# Redesigning a minibinder against a Thermoprotei exonuclease

The surface this binder covers, on an exonuclease from Thermoprotei, spans a helix, a neighbouring strand and a second helical patch. It offers aromatic and aliphatic side chains, exposed backbone and a few charges. The binder has 71 residues. All structures and outcomes here are computational predictions about the interface, not measurements.

Target sequence (possibly one domain of the protein): MILVLHAPTSPHMVVEFVKTASVARIARELVIVITRPGGLAAQSGVPEAWKHAHKSGLAFSVLPELSDAIDLYKPSEIYIFSRTREWVDFKEVMIGSNTMLIFPSGEQPLGKEGVERARGVGFSEFSKDLGPVQSLSIALYIVMTKTSLVKNE

Starting binder: SLEEKIKEFFEKMFDEPVKIEKEKEIIIKRSSGKELTLYILKVYDEDGNELDGSPVQVIVDNGIVYINNDN

The two are predicted to dock like this:
């Protein structure tokens, strides 16, 4: 499962996103990607986040654009945590080993590049989109509680 | 100062002073047609020991360091 934090500018957001994934029991099955990091997120957040990822055996990449992540990982399905488009409840989505989940930081405009293939997801229990770290936590909880085995392809 | 920024980035990554040795450059053509240079860098401590997590594959563009590795 490929987890993309897109366009963060806060170093704290980058570090918390990676720390959250790094303590999941399935952390070694995850790939974290930071795309289009800006300002202090790139200069300070990325180096610190790498330390947490490396210690936990969490695969970690930082790429210039969202399209670079799609080109590198070639996901079979792409979902985005954004209700600005047609969306379904994340609990209804089938998650595989080659599924990409995009978590917009909300700190820069999303744009259209790389997201035309993405289907919207969210959590029906909440009236609005959550921040990326909160969404990640809930998404990981759902994935880990729905199955004791992740089918690898 | 670009070299200094790259060194500072790795010193934050490894939490110590580092020495960096370029092993290889690879030109990557993106689907957009833009070219990027991928660097394969070996990172050492001041005593000459290769650090855990070295080598690192990076793209450097406009003073920003990107990491092109699965750990």
């Amino acid at each position: 499962m490929i987890l993309v934090l897109h366009a963060p500018t806060s170093p704290h957001m980058v570090v918390e996103f990676v720390k959250t994934a790094s303590v999941a029991r399935i952390a070694r099955e995850l790939v974290i990607v930071i795309t289009r990091p800006g300002g202090l997120a790139a200069q300070s957040g990325v180096p610190e986040a790498w330390k947490h990822a490396h210690k936990s055996g969490l695969a970690f990449s930082v790429l210039p654009e969202l399209s670079d992540a799609i080109d590198l990982y070639k996901p079979s399905e792409i979902y985005i945590f954004s209700r600005t488009r047609e969306w379904v409840d994340f609990k209804e989505v089938m998650i595989g080993s080659n599924t990409m989940l995009i978590f917009p930081s909300g700190e820069q405009p999303l744009g259209k590049e790389g997201v035309e293939r993405a289907r919207g997801v969210g959590f029906s229990e909440f009236s609005k989109d959550l921040g990326p770290v909160q969404s990640l936590s809930i998404a990981l909880y759902i994935v880990m509680t729905k199955t004791s085995l992740v089918k690898n392809e | 100062s670009l070299e200094e920024k790259i060194k500072e980035f790795f010193e934050k990554m490894f939490d110590e002073p580092v020495k960096i040795e370029k092993e290889k450059e690879i030109i990557i053509k993106r689907s957009s047609g833009k070219e990027l240079t991928l660097y394969i860098l070996k990172v050492y401590d001041e005593d000459g020991n290769e650090l855990d997590g070295s080598p690192v594959q990076v793209i450097v563009d406009n003073g920003i360091v990107y990491i092109n590795n699965d750990n």

Every replacement is in the binder. Each mutant is built on and compared with the current lead, the best design so far, which is initially the starting binder.

## Mutant 1: G53Q

Binder G53 sits in a loop, grazing target W50 and H54. Is G53Q predicted to retain less affinity than the current lead?

Result: Yes, far less. No reliable bound arrangement emerges. The loop may need glycine's small size or backbone flexibility.

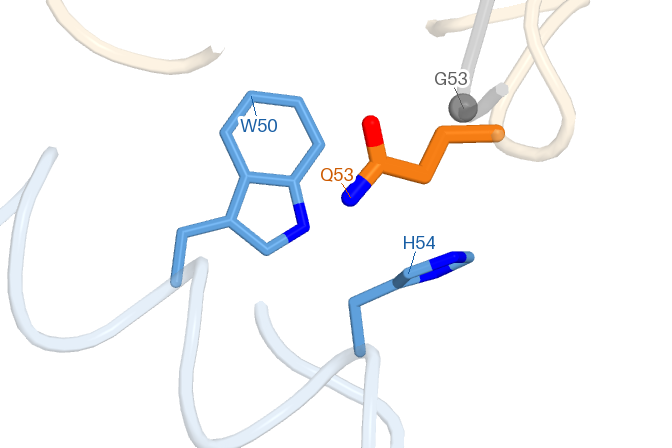
G53Q near target W50 and H54, with the old side chain gray, the new one orange and target residues blue. Dashes in these pictures mark polar contacts in a single prediction; the text counts only contacts that most of the models share.

## Mutant 2: F9I/F14I/D52Q

On the binder's first helix, F9 rests against target V46 and P47, and F14 against target W50. Loop residue D52 contacts and hydrogen-bonds to target H54. In deciding what to keep, should we expect F9I/F14I/D52Q to bind worse?

Result: Yes, much worse is the prediction. The binder cannot be placed with confidence. Losing two aromatic rings may matter, but their effect cannot be separated from that of D52Q.

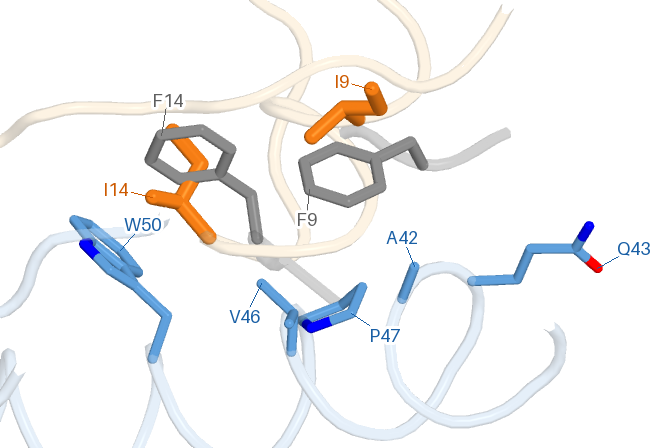
F9I and F14I with target V46, P47 and W50.

## Mutant 3: D15W/I67S/N71K

Binder loop residue D15 forms a salt bridge with target K51. I67, on the fourth strand, contacts target V46, F60 and V62 and pairs backbones with V62. Terminal N71 skims target G57, L58 and A59. Is the predicted effect of D15W/I67S/N71K enhancing, neutral or detrimental?

Result: Strongly detrimental. The modelled complex is too uncertain to read. Removing both a charge pair and a hydrophobic anchor is a plausible cause.

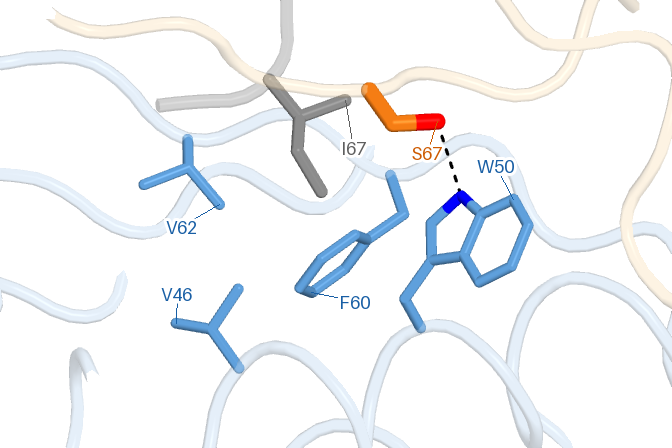
I67S with target V46, W50, F60 and V62.

## Mutant 4: M13T/D15E/D70S

Binder M13, in the first helix, lies against target W50, and D15 pairs with target K51. Loop residue D70 lightly brushes target V31, A59, S61 and Y73. If we introduce M13T/D15E/D70S, does predicted binding go down?

Result: Yes, it drops sharply. No dependable placement is found. Glutamate keeps the charge, whereas threonine is shorter than methionine and less suited to helices, making M13T a suspect but not a proven cause.

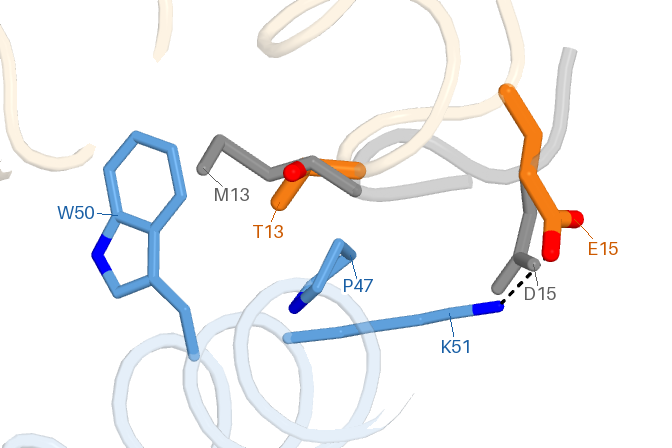
M13T and D15E with target P47, W50 and K51.

## Mutant 5: K12R

Binder K12, in the first helix, hydrogen-bonds to target S44 and the Q43 backbone, and leans on target P47. Before K12R goes on the order sheet, is it predicted to hurt binding?

Result: No, it is predicted to help. R12 keeps the Q43 bond and rests against S44 and P47, without the S44 hydrogen bond. Binder M13 gains contact with target P47, and binder N69 bonds to the target F60 backbone. Arginine's broad tip may seat the helix better. This becomes the current lead.

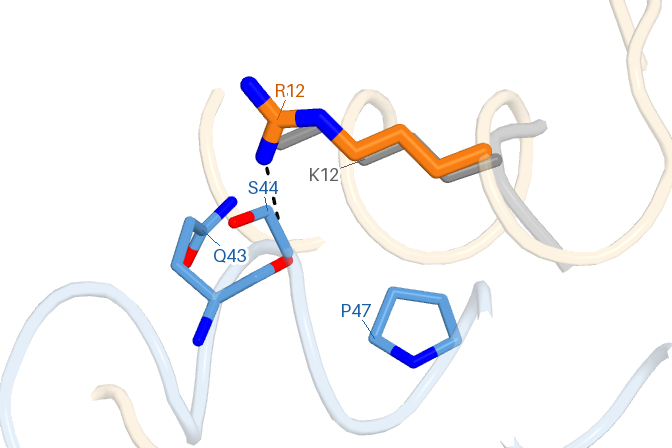
K12R with target Q43, S44 and P47.

## Mutant 6: K5R/Y66W/I67Y

Binder helix residue K5 makes a backbone hydrogen bond to target Q43. On the fourth strand, Y66 covers target V62, L63 and P64, while I67 contacts target W50, F60 and V62 and pairs with V62's backbone. Is K5R/Y66W/I67Y predicted to retain less affinity?

Result: Yes, much less. The binder's position becomes uncertain. Two enlarged neighbours may crowd the strand pairing.

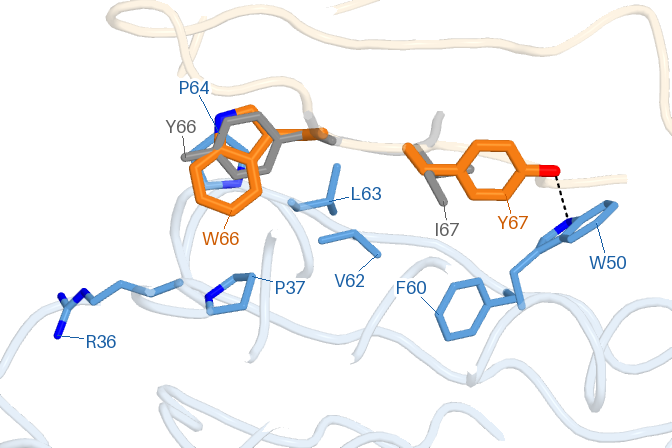
Y66W and I67Y with target W50, F60, V62, L63 and P64.

## Mutant 7: F14Y

Binder F14 presses against target W50 from the first helix. When choosing designs to keep, should we expect F14Y to bind worse?

Result: Yes, the prediction is far worse. No trustworthy complex results. Only a hydroxyl is added, which suggests this spot lacks the room or a polar partner for it.

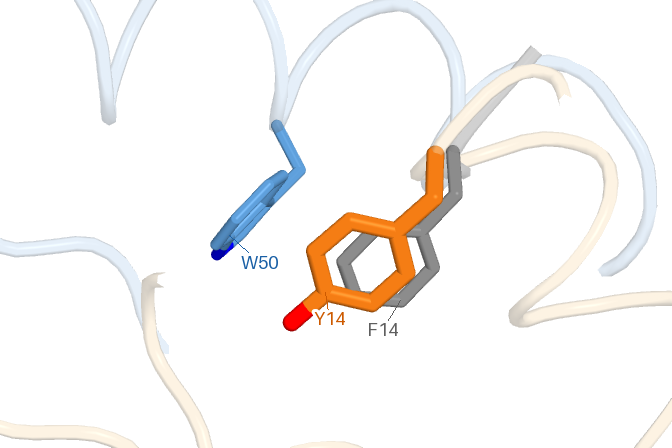
F14Y beside target W50.

## Mutant 8: R12K/N68L/N69P

Binder R12 bonds to the target Q43 backbone and contacts target S44 and P47. In the terminal loop, N68 grazes target L72, while N69 touches target F60 and makes backbone-mediated hydrogen bonds with F60 and S61. How should we classify the predicted effect of R12K/N68L/N69P: enhancing, neutral or detrimental?

Result: Enhancing. K12 bonds to S44 and contacts P47, L68 skims target S61 and L63, and P69 settles against L72. Binder D52 loses its packing against target H54. Since R12K restores the starting residue, the gain points to the loop pair, perhaps through stiffening and added nonpolar contact. This becomes the current lead.

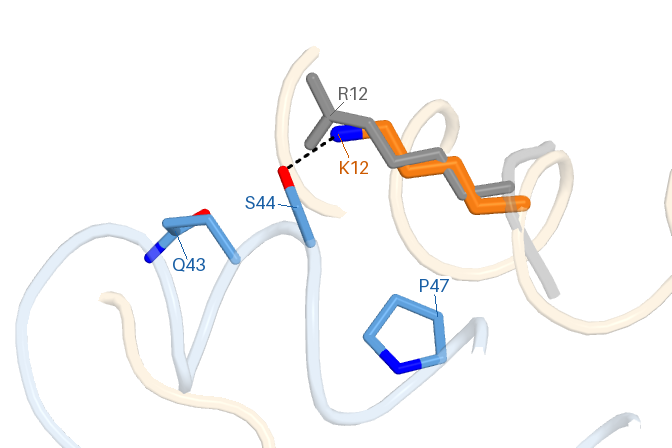
R12K with target Q43, S44 and P47.

## Mutant 9: R30L/D52S/P69L

Binder R30, on the first strand, forms a salt bridge with target D68. D52 hydrogen-bonds to target H54, and P69 meets target L72. If we make R30L/D52S/P69L, does predicted binding fall?

Result: Yes, steeply. L30 touches target P64 and D68, S52 scarcely reaches H54, and L69 moves to target F60 and Y73. Binder F9 and F10 take over from F14 at target W50. The new nonpolar contacts apparently cannot make up for the lost polar ones.

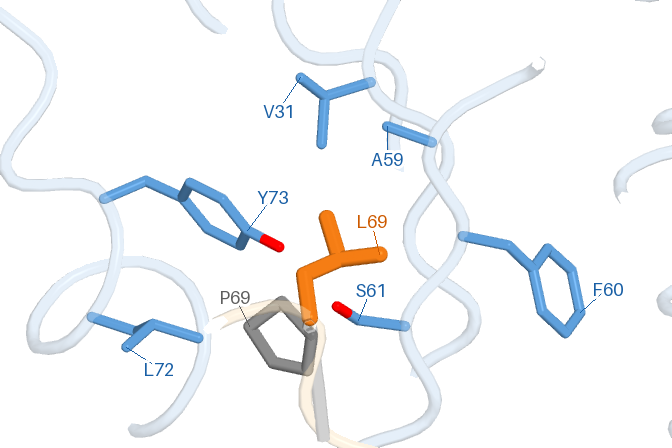
P69L with target F60, L72 and Y73.

## Mutant 10: F9Q/K12R/Y66W

Binder F9 covers target V46 and P47, K12 bonds to target S44 and contacts P47, and Y66 lies on target V62, L63 and P64. Before ordering F9Q/K12R/Y66W, should we expect it to hurt binding?

Result: Yes, predicted binding suffers greatly. Q9 keeps only P47, R12 trades the S44 bond for the target Q43 backbone, and W66 adds target R36 and P37. K12R was favorable alone earlier, so polar Q9 or bulky W66 is the likelier cause.

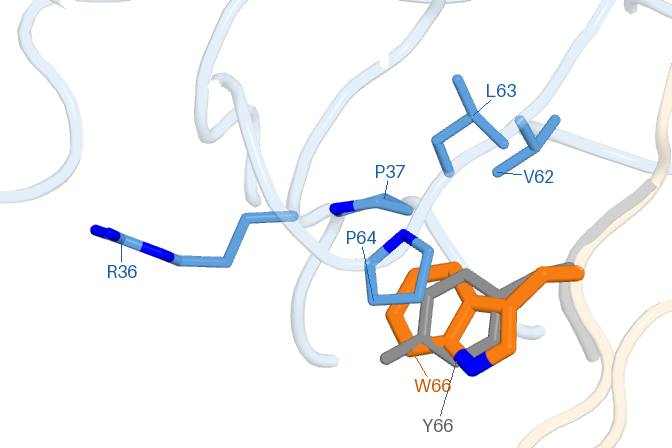
Y66W with target R36, P37, V62, L63 and P64.

## Mutant 11: D15N/R30F/G53E

Binder D15 and R30 form salt bridges with target K51 and D68, respectively, and G53 lies lightly against target W50 and H54. Is D15N/R30F/G53E predicted to retain less affinity?

Result: Yes, far less. N15 and E53 make no lasting target contact, and F30 rests on target P64 and D68. Binder F14 loses W50, and binder D52 loses its H54 bond. Removing both salt bridges probably contributes, though replacing G53 alone was already costly.

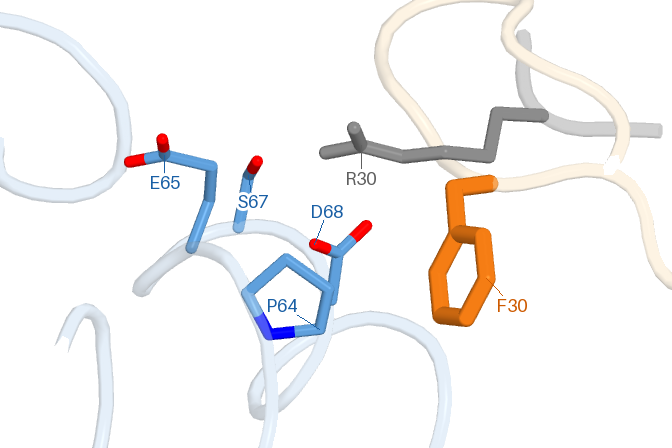
R30F with target P64, E65, S67 and D68.

## Mutant 12: K12A/D52E/Y66F

Binder K12 and D52 hydrogen-bond to target S44 and H54, respectively, and Y66 spans target V62, L63 and P64. Weighing what to keep, should we expect K12A/D52E/Y66F to bind worse?

Result: Yes, it is predicted to be worse. A12 keeps only its contact with target P47, and E52 merely brushes target W50 and H54. F66 preserves tyrosine's contacts and adds target P37, so the two missing hydrogen bonds seem the likelier explanation.

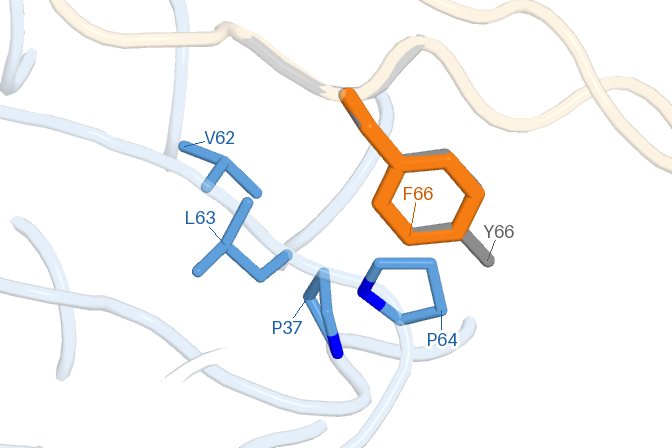
Y66F with target P37, V62, L63 and P64.

## Mutant 13: F14Y

Binder F14 still contacts target W50, now in a lead carrying L68 and P69. Here, is the predicted effect of F14Y enhancing, neutral or detrimental?

Result: Strongly detrimental. Y14 stays on W50, but binder I67 loses that ring, and binder D15 no longer nestles against target K51. These modest shifts do not fully explain so large a drop, though the hydroxyl again appears poorly accommodated.

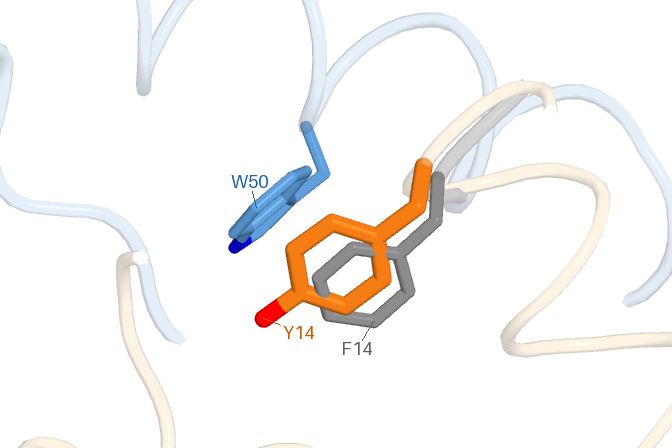
F14Y next to target W50.

## Mutant 14: F9V/R30N/D52Y

Binder F9 lies over target V46 and P47, R30 pairs with target D68, and D52 bonds to target H54. If we introduce F9V/R30N/D52Y, does predicted binding go down?

Result: Yes, a long way. V9 hardly reaches P47 and N30 hardly reaches D68, while Y52 leans on H54 and bonds to it through the backbone. The shorter side chains at 9 and 30 probably cannot bridge to their partners.

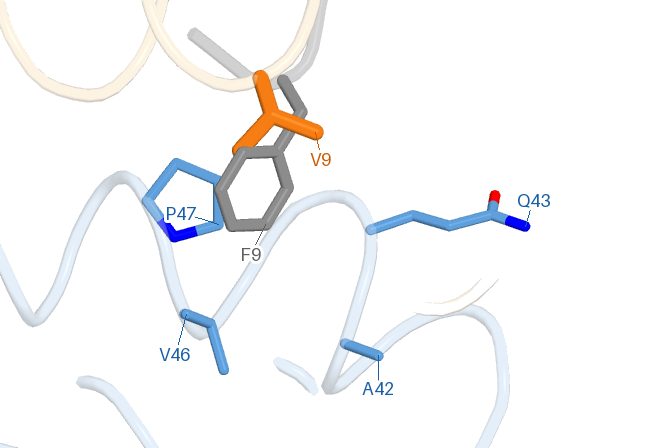
F9V with target V46 and P47.

## Mutant 15: K12M/G53Y/I67F

Binder K12 bonds to target S44 and touches P47, G53 grazes target W50 and H54, and I67 contacts W50 and target V62. Before K12M/G53Y/I67F is ordered, is it predicted to hurt binding?

Result: Yes, predicted binding suffers badly. M12 keeps only P47, and Y53 meets W50. F67 exchanges W50 for target V46 while keeping its backbone pairing with V62. Binder D52 loses its H54 bond, consistent with a bulky neighbour disturbing the loop, although no single replacement is isolated.

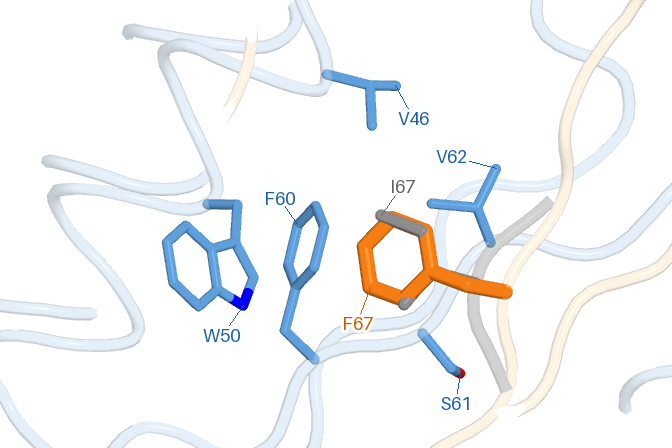
I67F with target V46, W50 and V62.

## Mutant 16: D52S

The side chain of binder D52 hydrogen-bonds to target H54. Is D52S predicted to retain less affinity?

Result: Yes, it retains less. S52 bonds to H54 through its backbone instead. Binder F9 and F10 replace F14 at target W50, and binder D15 loses its salt bridge to target K51. Aspartate may therefore help hold the neighbouring helix in position.

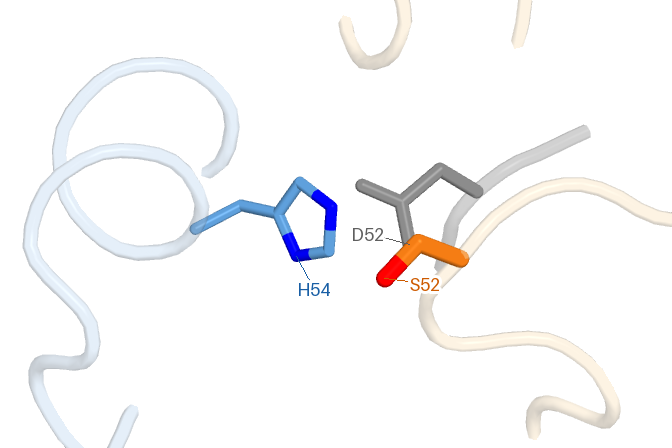
D52S beside target H54.

## Mutant 17: V56M

Binder V56, on the third strand, makes no persistent contact with the target. In deciding whether to keep V56M, should we expect it to bind worse?

Result: No, the prediction is about the same. M56 reaches target W50 and binder D52 regains packing against target H54, but binder I67 loses W50. The exchanges may cancel, and the current lead stays.

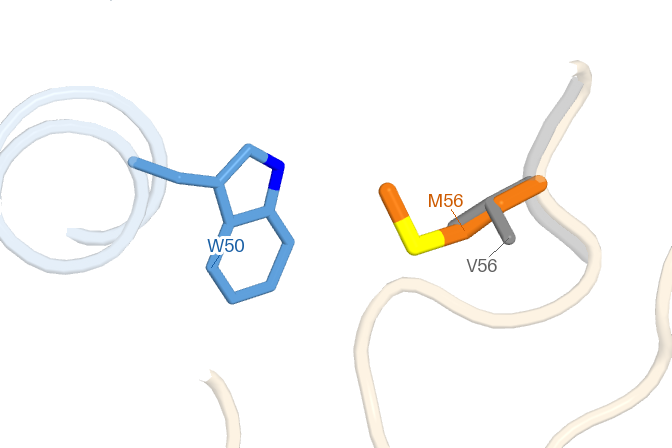
V56M beside target W50.

## The final design

The best design is mutant 8, which differs from the start only by N68L/N69P. Its interface is modelled with confidence, and it is predicted to bind far better than the starting binder.

Final binder: SLEEKIKEFFEKMFDEPVKIEKEKEIIIKRSSGKELTLYILKVYDEDGNELDGSPVQVIVDNGIVYILPDN

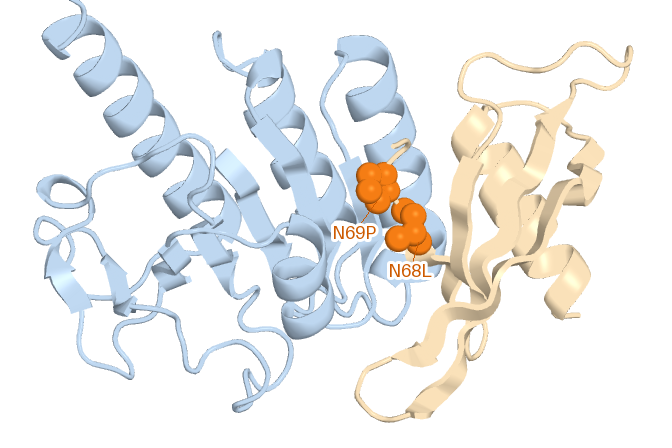
The whole final complex, with the target pale blue, the binder pale orange and side chains that differ from the start as orange spheres.

## What this target wants from a binder

The predictions favor nonpolar cover for target V46, P47 and W50, supplied by binder F9, M13 and F14. Along the target strand, they favor an aromatic ring at binder position 66 over V62, L63 and P64, and isoleucine at 67, paired with V62's backbone. Leucine at 68 and proline at 69 are favored together, with proline against target L72.

Around this core, the favored binders keep D15 opposite target K51, R30 opposite target D68, D52 opposite target H54, and lysine or arginine at 12 near target Q43 and S44.

The clearest things to avoid, each tested alone, are tyrosine at 14, glutamine in place of glycine at 53, and serine at 52. Mutants that shrink F9, enlarge residues 66 or 67, or remove a salt bridge also fare poorly in prediction, but that evidence comes from combined replacements.